# Shaping a nanobody against a helical face of Uba4

The target was the adenylyltransferase and sulfurtransferase Uba4 from notothenioid fishes, in a sequence that may represent only one domain of the protein. The binding site lay across the exposed faces of its helices.

Target sequence: MAGDKEKPESSAKLAEEEEMLGELKRERSGAQSAFTRKANILTRTANSSTEEKLKAEWDKFGSEYCNFISANTDYIEALSEADTENSRQQANNVGKMAEDCNQRFAEVEQEVKSFSGPDSLCLN

Starting binder, a 115-residue nanobody: EVQLVESGGGLVQAGESLRLSCAASGSLGEILLMGWYRQPPGKQREGVAAIAPGNFTNYAESVKGRFAISKANAKNTVYLQMNSLRPEDTAVYYCKVITTSGSYWGQGTQVTVSS

Modelled complex:
């Protein structure tokens, strides 16, 4: 029984790809949590905040939205290159989460505008 | 099918301005983020500016105060106003649009700033 020779480059490449996917997944999860926390902070405090404080919190929330969308997209792209049944299912799931986060962003935006008045374009 | 059409690049002198445009068309789905990236000669592509729904903007530190990103939602178009241009801003500039159906890149437009 001659042992199968597994090409070292193929094994190293697979391990590198799995490490990259794990890192991207972790980055995405952290960004999603940060976005959710900022959304919750804004909705709890907008009606009692000064316009200046509300602007600062809005800028932080917008930054977390951008971070999440970018991290989620990076993860989806990496899953697409792996192109397995598991990775396709995962890409679909996190794609739906991006839609959910965008809907949450729009909801928070409307709540913040309702406390800042009809002409609150200064929120960015 | 999605098309991104970039325009506005060119050759200018240091201190001058340019305005880039990127119009997105096709079956986009919902737009989640639009932005500009650039690739200077011999360097890696880097982010320049992004704009989110609700007009939140984010900029690379090297362009803050000089560049302004904006959008026209009715046209699915993003703009980059580039003021006080410097030779180090010389790069191929790329539009990127992230949607619920995927992410898309433009072909790139050359911006060259001579001293």
């Amino acid at each position: 029984m001659a042992g199968d020779k597994e090409k070292p480059e193929s094994s190293a490449k697979l391990a590198e790809e799995e490490e990259m996917l794990g890192e991207l997944k972790r980055e995405r999860s952290g960004a999603q949590s940060a976005f959710t926390r900022k959304a919750n902070i804004l909705t709890r405090t907008a009606n009692s905040s000064t316009e200046e404080k509300l602007k600062a919190e809005w800028d932080k929330f917008g930054s977390e939205y951008c971070n999440f969308i970018s991290a989620n997209t990076d993860y989806i792209e990496a899953l697409s290159e792996a192109d397995t049944e598991n990775s396709r299912q995962q890409a679909n799931n996190v794609g739906k989460m991006a839609e959910d986060c965008n809907q949450r962003f729009a909801e928070v935006e409307q709540e913040v505008k309702s406390f800042s008045g009809p002409d609150s374009l200064c929120l960015n | 099918e999605v098309q991104l059409v970039e325009s506005g690049g060119g050759l200018v002198q240091a201190g001058e301005s340019l305005r880039l445009s990127c119009a997105a068309s096709g079956s986009l789905g919902e737009i989640l983020l639009m932005g500009w990236y650039r690739q200077p000669p011999g360097k890696q592509r880097e982010g320049v500016a992004a704009i989110a729904p609700g007009n939140f903007t984010n900029y690379a530190e090297s362009v803050k105060g000089r560049f302004a990103i904006s959008k026209a939602n009715a046209k699915n178009t993003v703009y980059l106003q580039m003021n006080s241009l410097r030779p180090e801003d010389t790069a191929v500039y790329y539009c990127k649009v992230i949607t619920t159906s995927g992410s898309y890149w433009g072909q790139g437009t050359q911006v060259t700033v001579s001293s």

Residues are numbered sequentially along each chain, without an antibody numbering scheme. All structures and binding effects were computed rather than measured, and may be mistaken.

The starting design engaged the target through all three binding loops. CDR1 lay against target Y65, C66, I69 and N102, CDR2 covered a stretch from target D59 to C66, and CDR3 reached target I69, T73, E77 and E99. Each variant was built on the running best, initially this design, and compared with it.

## 1. Variant P53V

With P53V, the binder was predicted to hold the target less firmly. The CDR2 proline had rested against target Y65, whereas the valine variant could not be placed reliably on the target. Proline restricts the backbone and may have helped set the shape of the loop. The replacement was dropped.

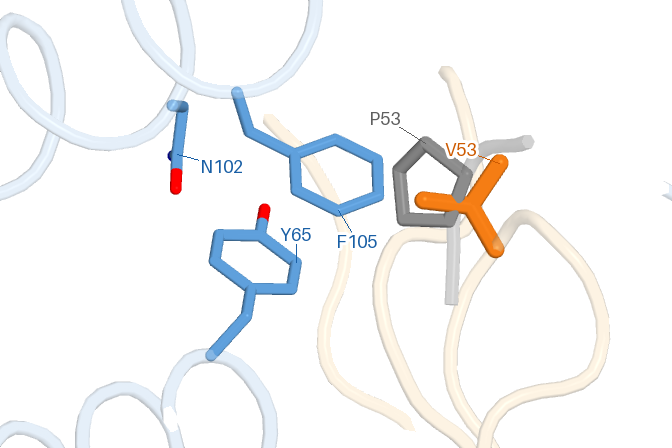
P53V near target Y65, N102 and F105, with the old side chain in gray, the new one in orange and target residues in blue. Here and below, any dashes link polar atoms that lie close in one sampled model; the text counts only contacts that most of the models share.

## 2. Variant T57I/S103K

When introduced together, T57I/S103K greatly impaired predicted binding. Binder T57 in CDR2 had made no consistent contact, while S103 in CDR3 had formed a hydrogen bond to target E77. Although lysine might seem a natural partner for glutamate, no dependable bound arrangement emerged. The loss could not be assigned to either replacement alone, and neither was kept.

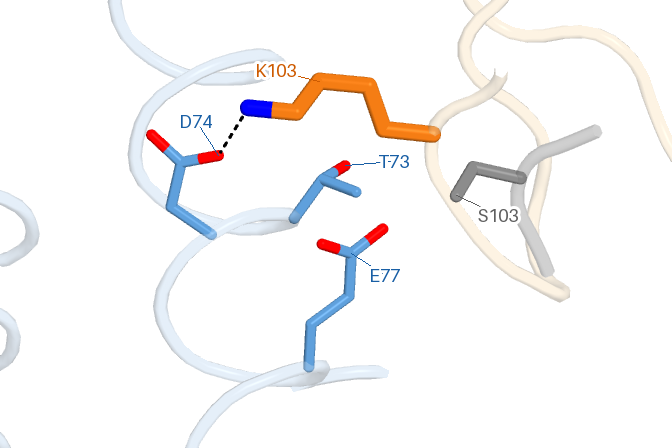
S103K with target T73, D74 and E77.

## 3. Variant S103A

Compared with the running best, S103A left computed binding about level. Alanine lacks the hydroxyl of serine, and the hydrogen bond to target E77 gave way to faint contact with T73 and E77. That bond apparently contributed little, perhaps because water could serve the glutamate equally well. Serine was retained.

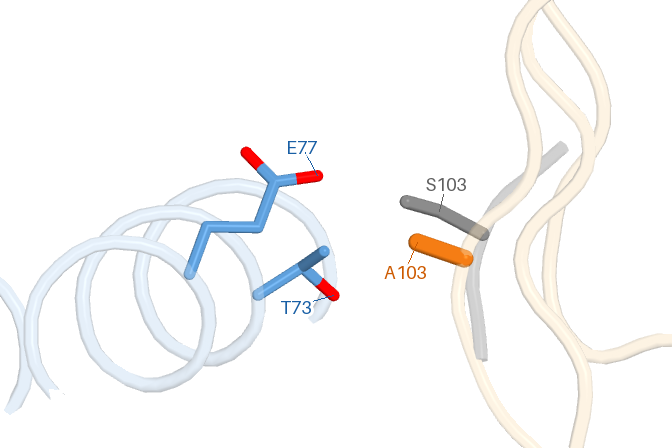
S103A with target T73 and E77.

## 4. Variant E30L/S101T

With E30L/S101T, the modelled binder held the target more firmly. In CDR1, E30 had formed a hydrogen bond to target N102, which leucine only grazed. In CDR3, neither serine nor threonine at 101 made lasting contact. Removing a negative charge near an acidic surface may have helped, but the two effects were not separated. The pair became part of the running best.

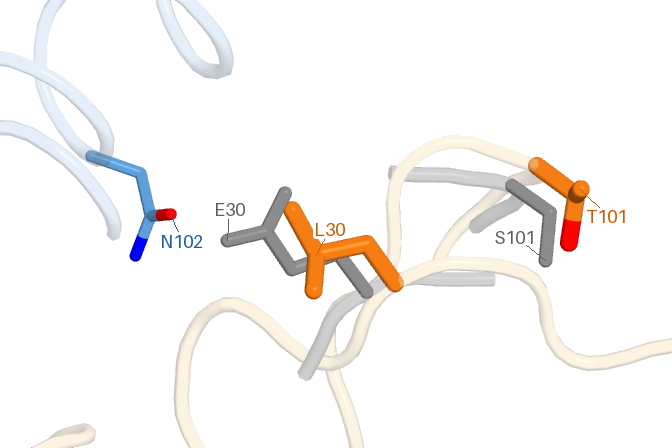
E30L/S101T with target N102.

## 5. Variant L33F

Introducing L33F severely impaired predicted binding. This CDR1 leucine had sat against target C66 and I69, and with phenylalanine the binder's position became uncertain. Both side chains are hydrophobic, so the larger, rigid ring probably fitted the space poorly. Leucine stayed.

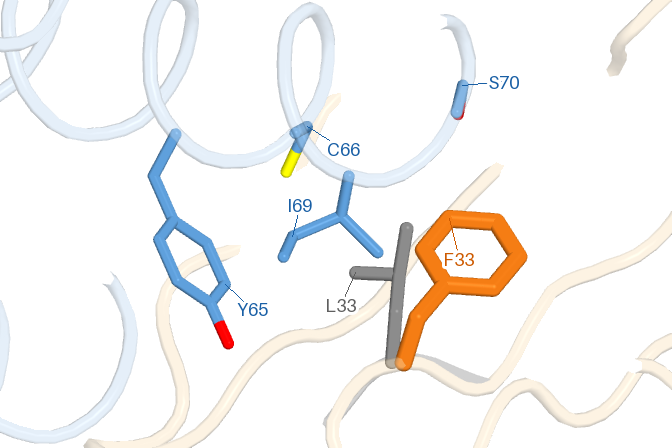
L33F, laid onto the earlier design's pose, with target Y65, C66, I69 and S70.

## 6. Variant N55D

For N55D, the computed outcome was essentially flat. The CDR2 asparagine had only brushed target N124, and aspartate found no regular partner. A position so peripheral could evidently take a charge at little cost. The running best was unchanged.

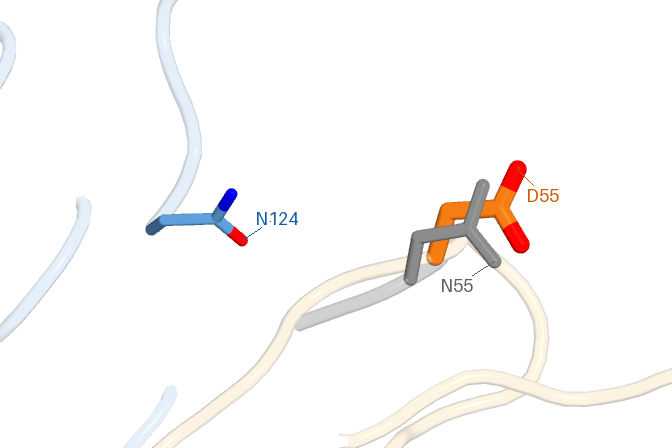
N55D with target N124.

## 7. Variant L32S/F56L

With L32S/F56L, the binder was expected to hold the target far less firmly. Binder L32 in CDR1 had contacted target I69 and N102, with a backbone hydrogen bond to Y65. Binder F56 in CDR2 had covered target D59, G62, S63 and C66. The variant had no reliable placement. Both replacements removed nonpolar surface, a plausible cause, although their shares were unknown. Both were discarded.

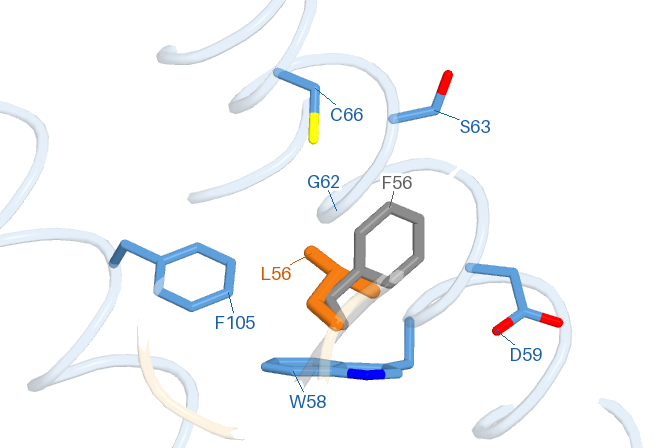
F56L, laid onto the earlier design's pose, with target W58, D59, G62, S63, C66 and F105.

## 8. Variant L32F

When introduced into the running best, L32F sharply weakened predicted binding. In place of leucine's contacts with target Y65, I69 and N102, there was no well-defined interface. Hydrophobicity alone seemed insufficient here, and the space between the helices may have suited a branched side chain better than a flat ring. Leucine was kept.

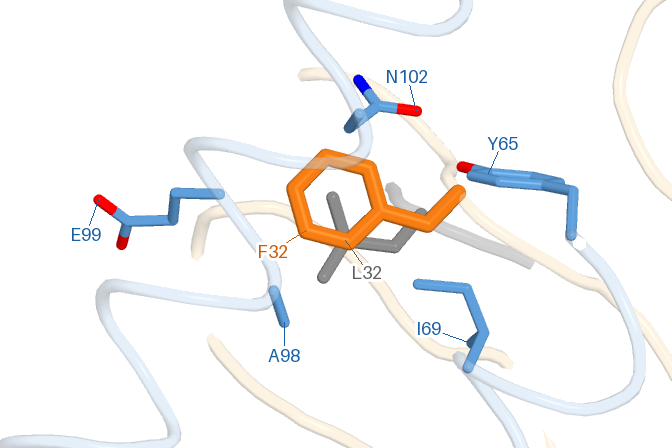
L32F with target Y65, I69, A98, E99 and N102.

## 9. Variant G102S

Set against the running best, G102S was favorable for computed binding. Neither residue at this CDR3 position touched the target consistently, so contacts did not explain the gain. Serine permits fewer backbone conformations than glycine and may have steadied the loop. The replacement was carried forward.

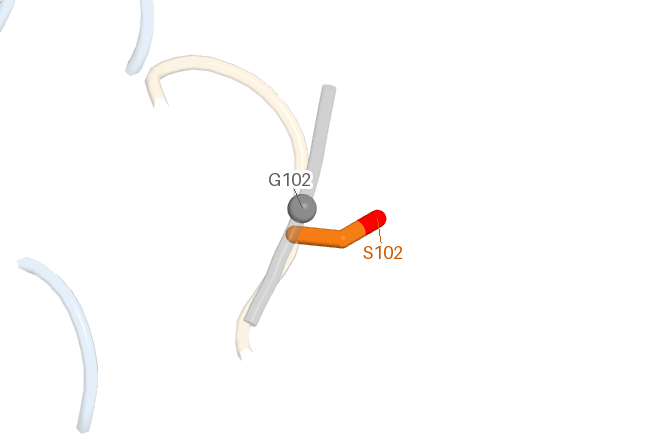
G102S, with no target residue close enough to be drawn.

## 10. Variant N58Y

With N58Y, the modelled binder held the target much less firmly. This asparagine at the end of CDR2 had lightly touched target S63 and C66, and the tyrosine variant gave no trustworthy complex. A light contact need not mean spare room, and the ring may have crowded the helix. Asparagine remained.

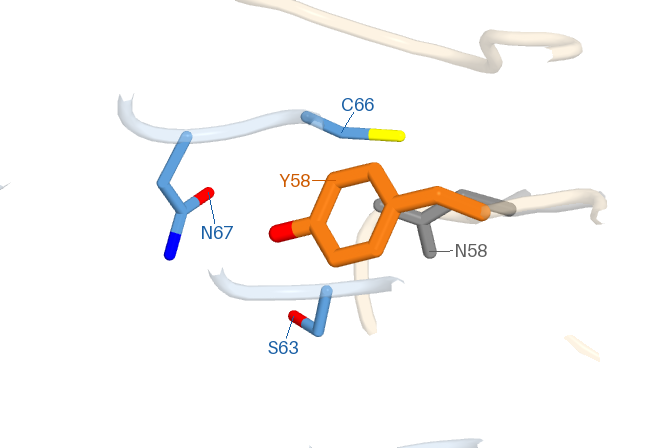
N58Y with target S63, C66 and N67.

## 11. Variant T100S

Introducing T100S improved predicted binding. The CDR3 threonine had leaned on target E99. Serine kept that contact, added a hydrogen bond to E99 and also lay against target G95. Elsewhere, binder F56 gained contact with target F105. Losing a methyl group probably let the hydroxyl settle closer to the helix. This variant became the running best.

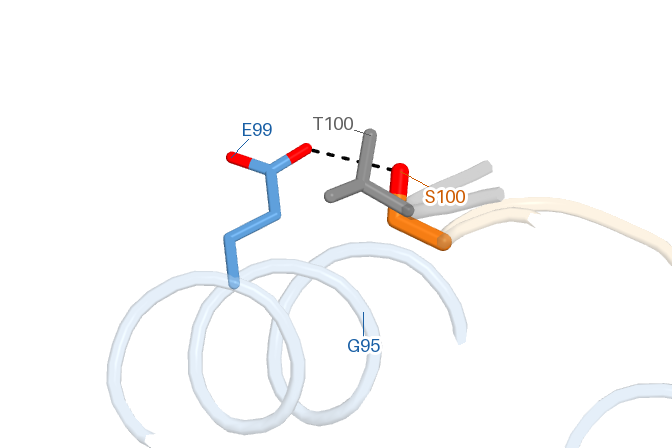
T100S with target G95 and E99.

## 12. Variant G54I

In the computed comparison, G54I came out positive for binding. The CDR2 glycine had scarcely reached target E109 and L123, whereas isoleucine nestled against target W58, F105, A106 and E109. Burying this largely hydrophobic patch presumably outweighed the accompanying loss of contact between binder P53 and target Y65. Isoleucine was adopted.

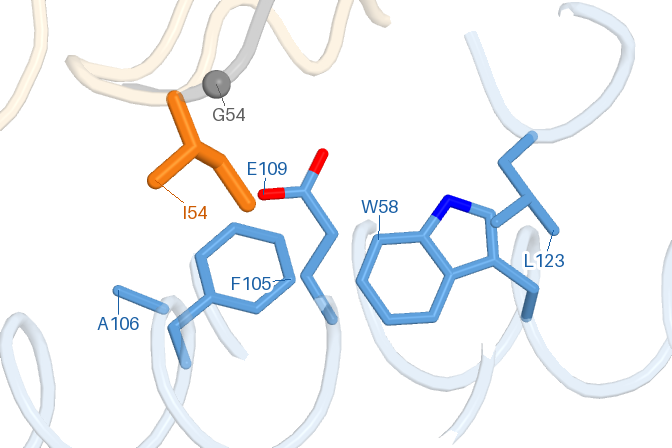
G54I with target W58, F105, A106, E109 and L123.

## 13. Variant L33V

With L33V, the binder's predicted hold was far weaker. Leucine had spanned target C66 and I69, but valine reached only I69. Shorter by one carbon, it probably left a gap at the center of the interface. It was not kept.

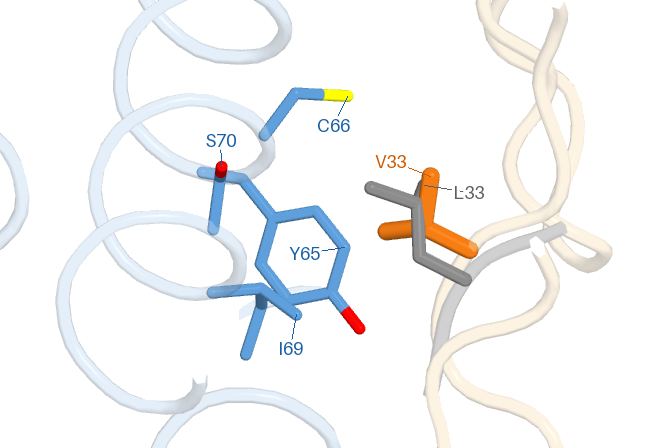
L33V with target Y65, C66, I69 and S70.

## 14. Variant L33A

When introduced into this binder, L33A greatly impaired modelled binding. Alanine lost target C66 and only skimmed I69, while binder F56 lost contact with target W58. Together with the phenylalanine and valine results, this suggested a space closely matched to leucine, which was retained.

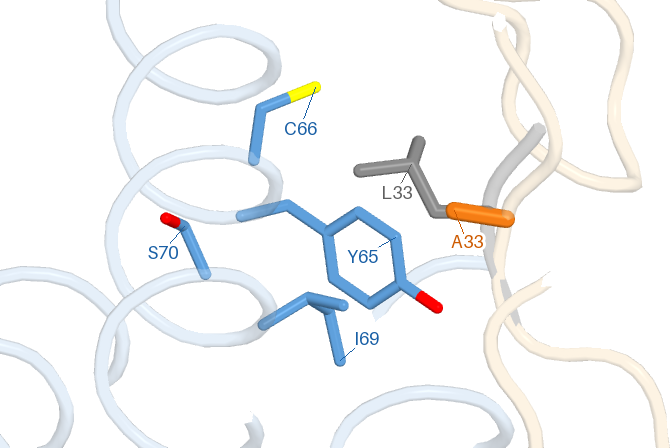
L33A with target Y65, C66, I69 and S70.

## 15. Variant L32K

Relative to the running best, L32K was strongly negative for computed binding. Lysine formed a salt bridge with target E99 but gave up the backbone hydrogen bond to Y65 and the packing against I69, A98 and N102. Binder L30, A52 and I54 also lost their respective contacts with target E99, Y65 and W58. An ion pair apparently could not substitute for leucine's fit, and the variant was set aside.

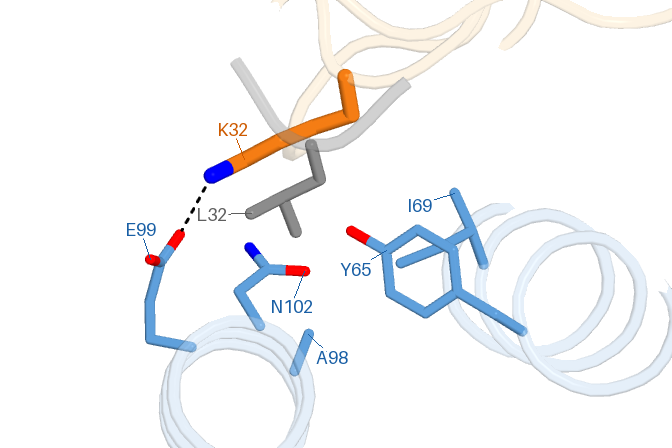
L32K with target Y65, I69, A98, E99 and N102.

## 16. Variant S103Y

With S103Y, the binder was predicted to hold the target far less firmly. Tyrosine exchanged serine's hydrogen bond to target E77 for packing against T73, I76 and E77, and binder K96 gained a salt bridge to E77. However, binder S100 lost its contact with target G95 and its hydrogen bond to E99. Since alanine had been tolerated at 103, bulk that displaced CDR3 was the likelier problem. Serine stayed.

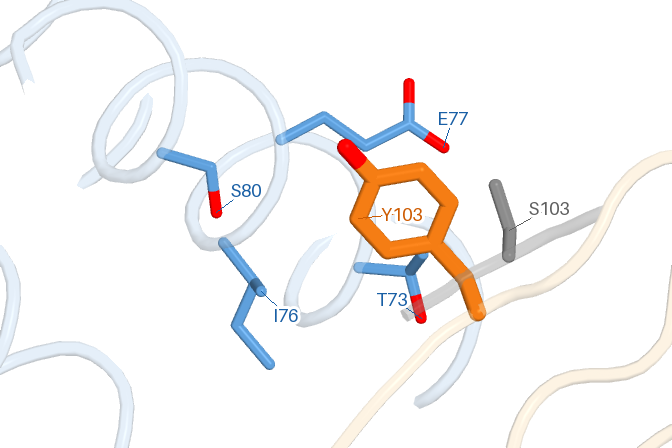
S103Y with target T73, I76, E77 and S80.

## 17. Variant K96R

Introducing K96R severely reduced predicted binding. At the base of CDR3, lysine had made only glancing contact with target T73. Arginine pressed against T73 and formed salt bridges with target D74 and E77. Across the interface, though, binder I54 lost target A106, and binder F56 lost target W58 and F105. The new pairing may have tilted the nanobody away from that hydrophobic patch. Lysine was retained.

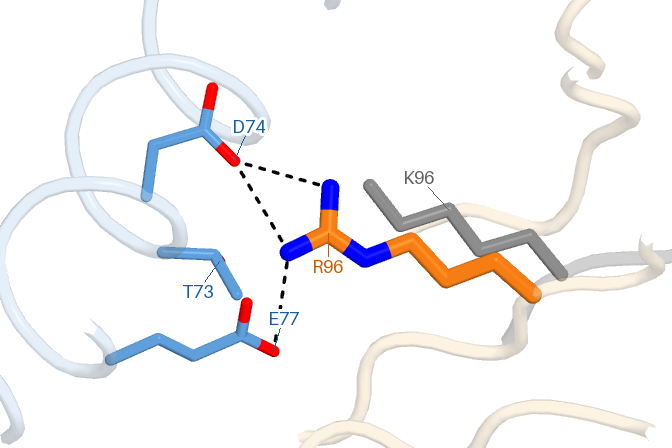
K96R with target T73, D74 and E77.

## 18. Variant I98L

For I98L, computed binding was about equal to that of the running best. Leucine preserved this CDR3 position's contacts with target I69 and T73 and added S70, while binder S103 gained a backbone hydrogen bond to target E77. The two isomers seemed to cover this surface comparably, and isoleucine was left in place.

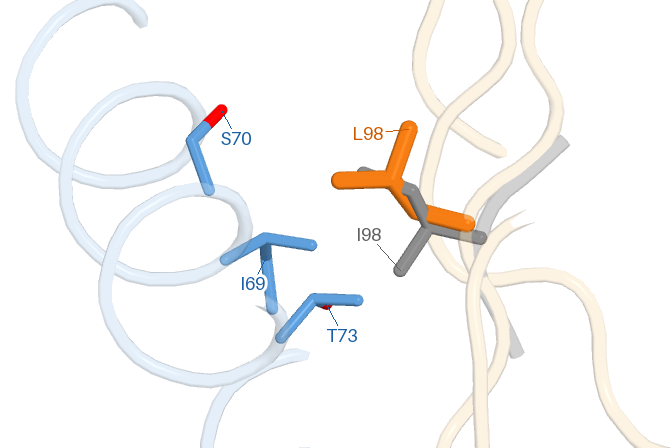
I98L with target I69, S70 and T73.

## The best design and what the target favored

The best design was variant 12, carrying E30L/G54I/T100S/S101T/G102S. Its predicted binding was far better than that of the start, and its interface was modelled with confidence.

Final sequence: EVQLVESGGGLVQAGESLRLSCAASGSLGLILLMGWYRQPPGKQREGVAAIAPINFTNYAESVKGRFAISKANAKNTVYLQMNSLRPEDTAVYYCKVITSTSSYWGQGTQVTVSS

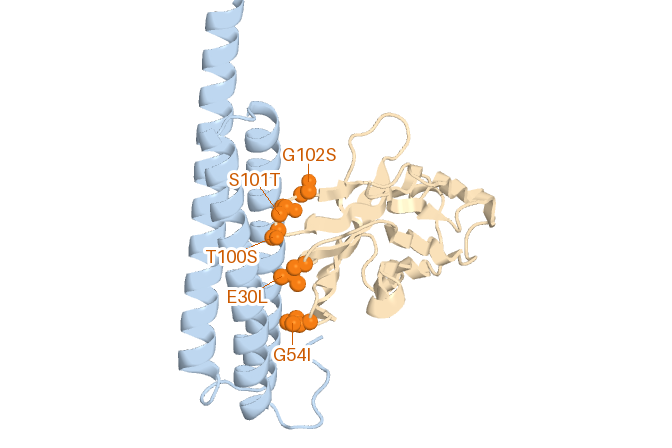
The whole final complex, with the target in pale blue, the binder in pale orange and side chains that differ from the start as orange spheres.

The predictions favored a closely fitted hydrophobic center. Binder L32 lay among target Y65, I69, A98 and N102, and L33 covered target C66 and I69. Every variant that altered either leucine fared much worse. Beside them, binder position 98 accepted isoleucine or leucine against target I69 and T73.

In CDR2, the models favored isoleucine at 54 on the patch around target W58, F105 and A106, supported by binder A52 and the ring of F56, although neither of those was varied alone. Proline was preferred to valine at 53. In CDR3, small side chains suited the interface: serine at 100 bonded to target E99, serine outperformed glycine at 102, and serine or alanine served at 103. Binder L30 and T101 were favorable as a pair.

The predictions argued against aromatic rings at binder positions 32, 33, 58 and 103, shorter side chains at 33, and lysine at 32 or arginine at 96 as partners for the target's acidic residues. Added salt bridges came with lost packing elsewhere, and the models consistently preferred to keep that packing.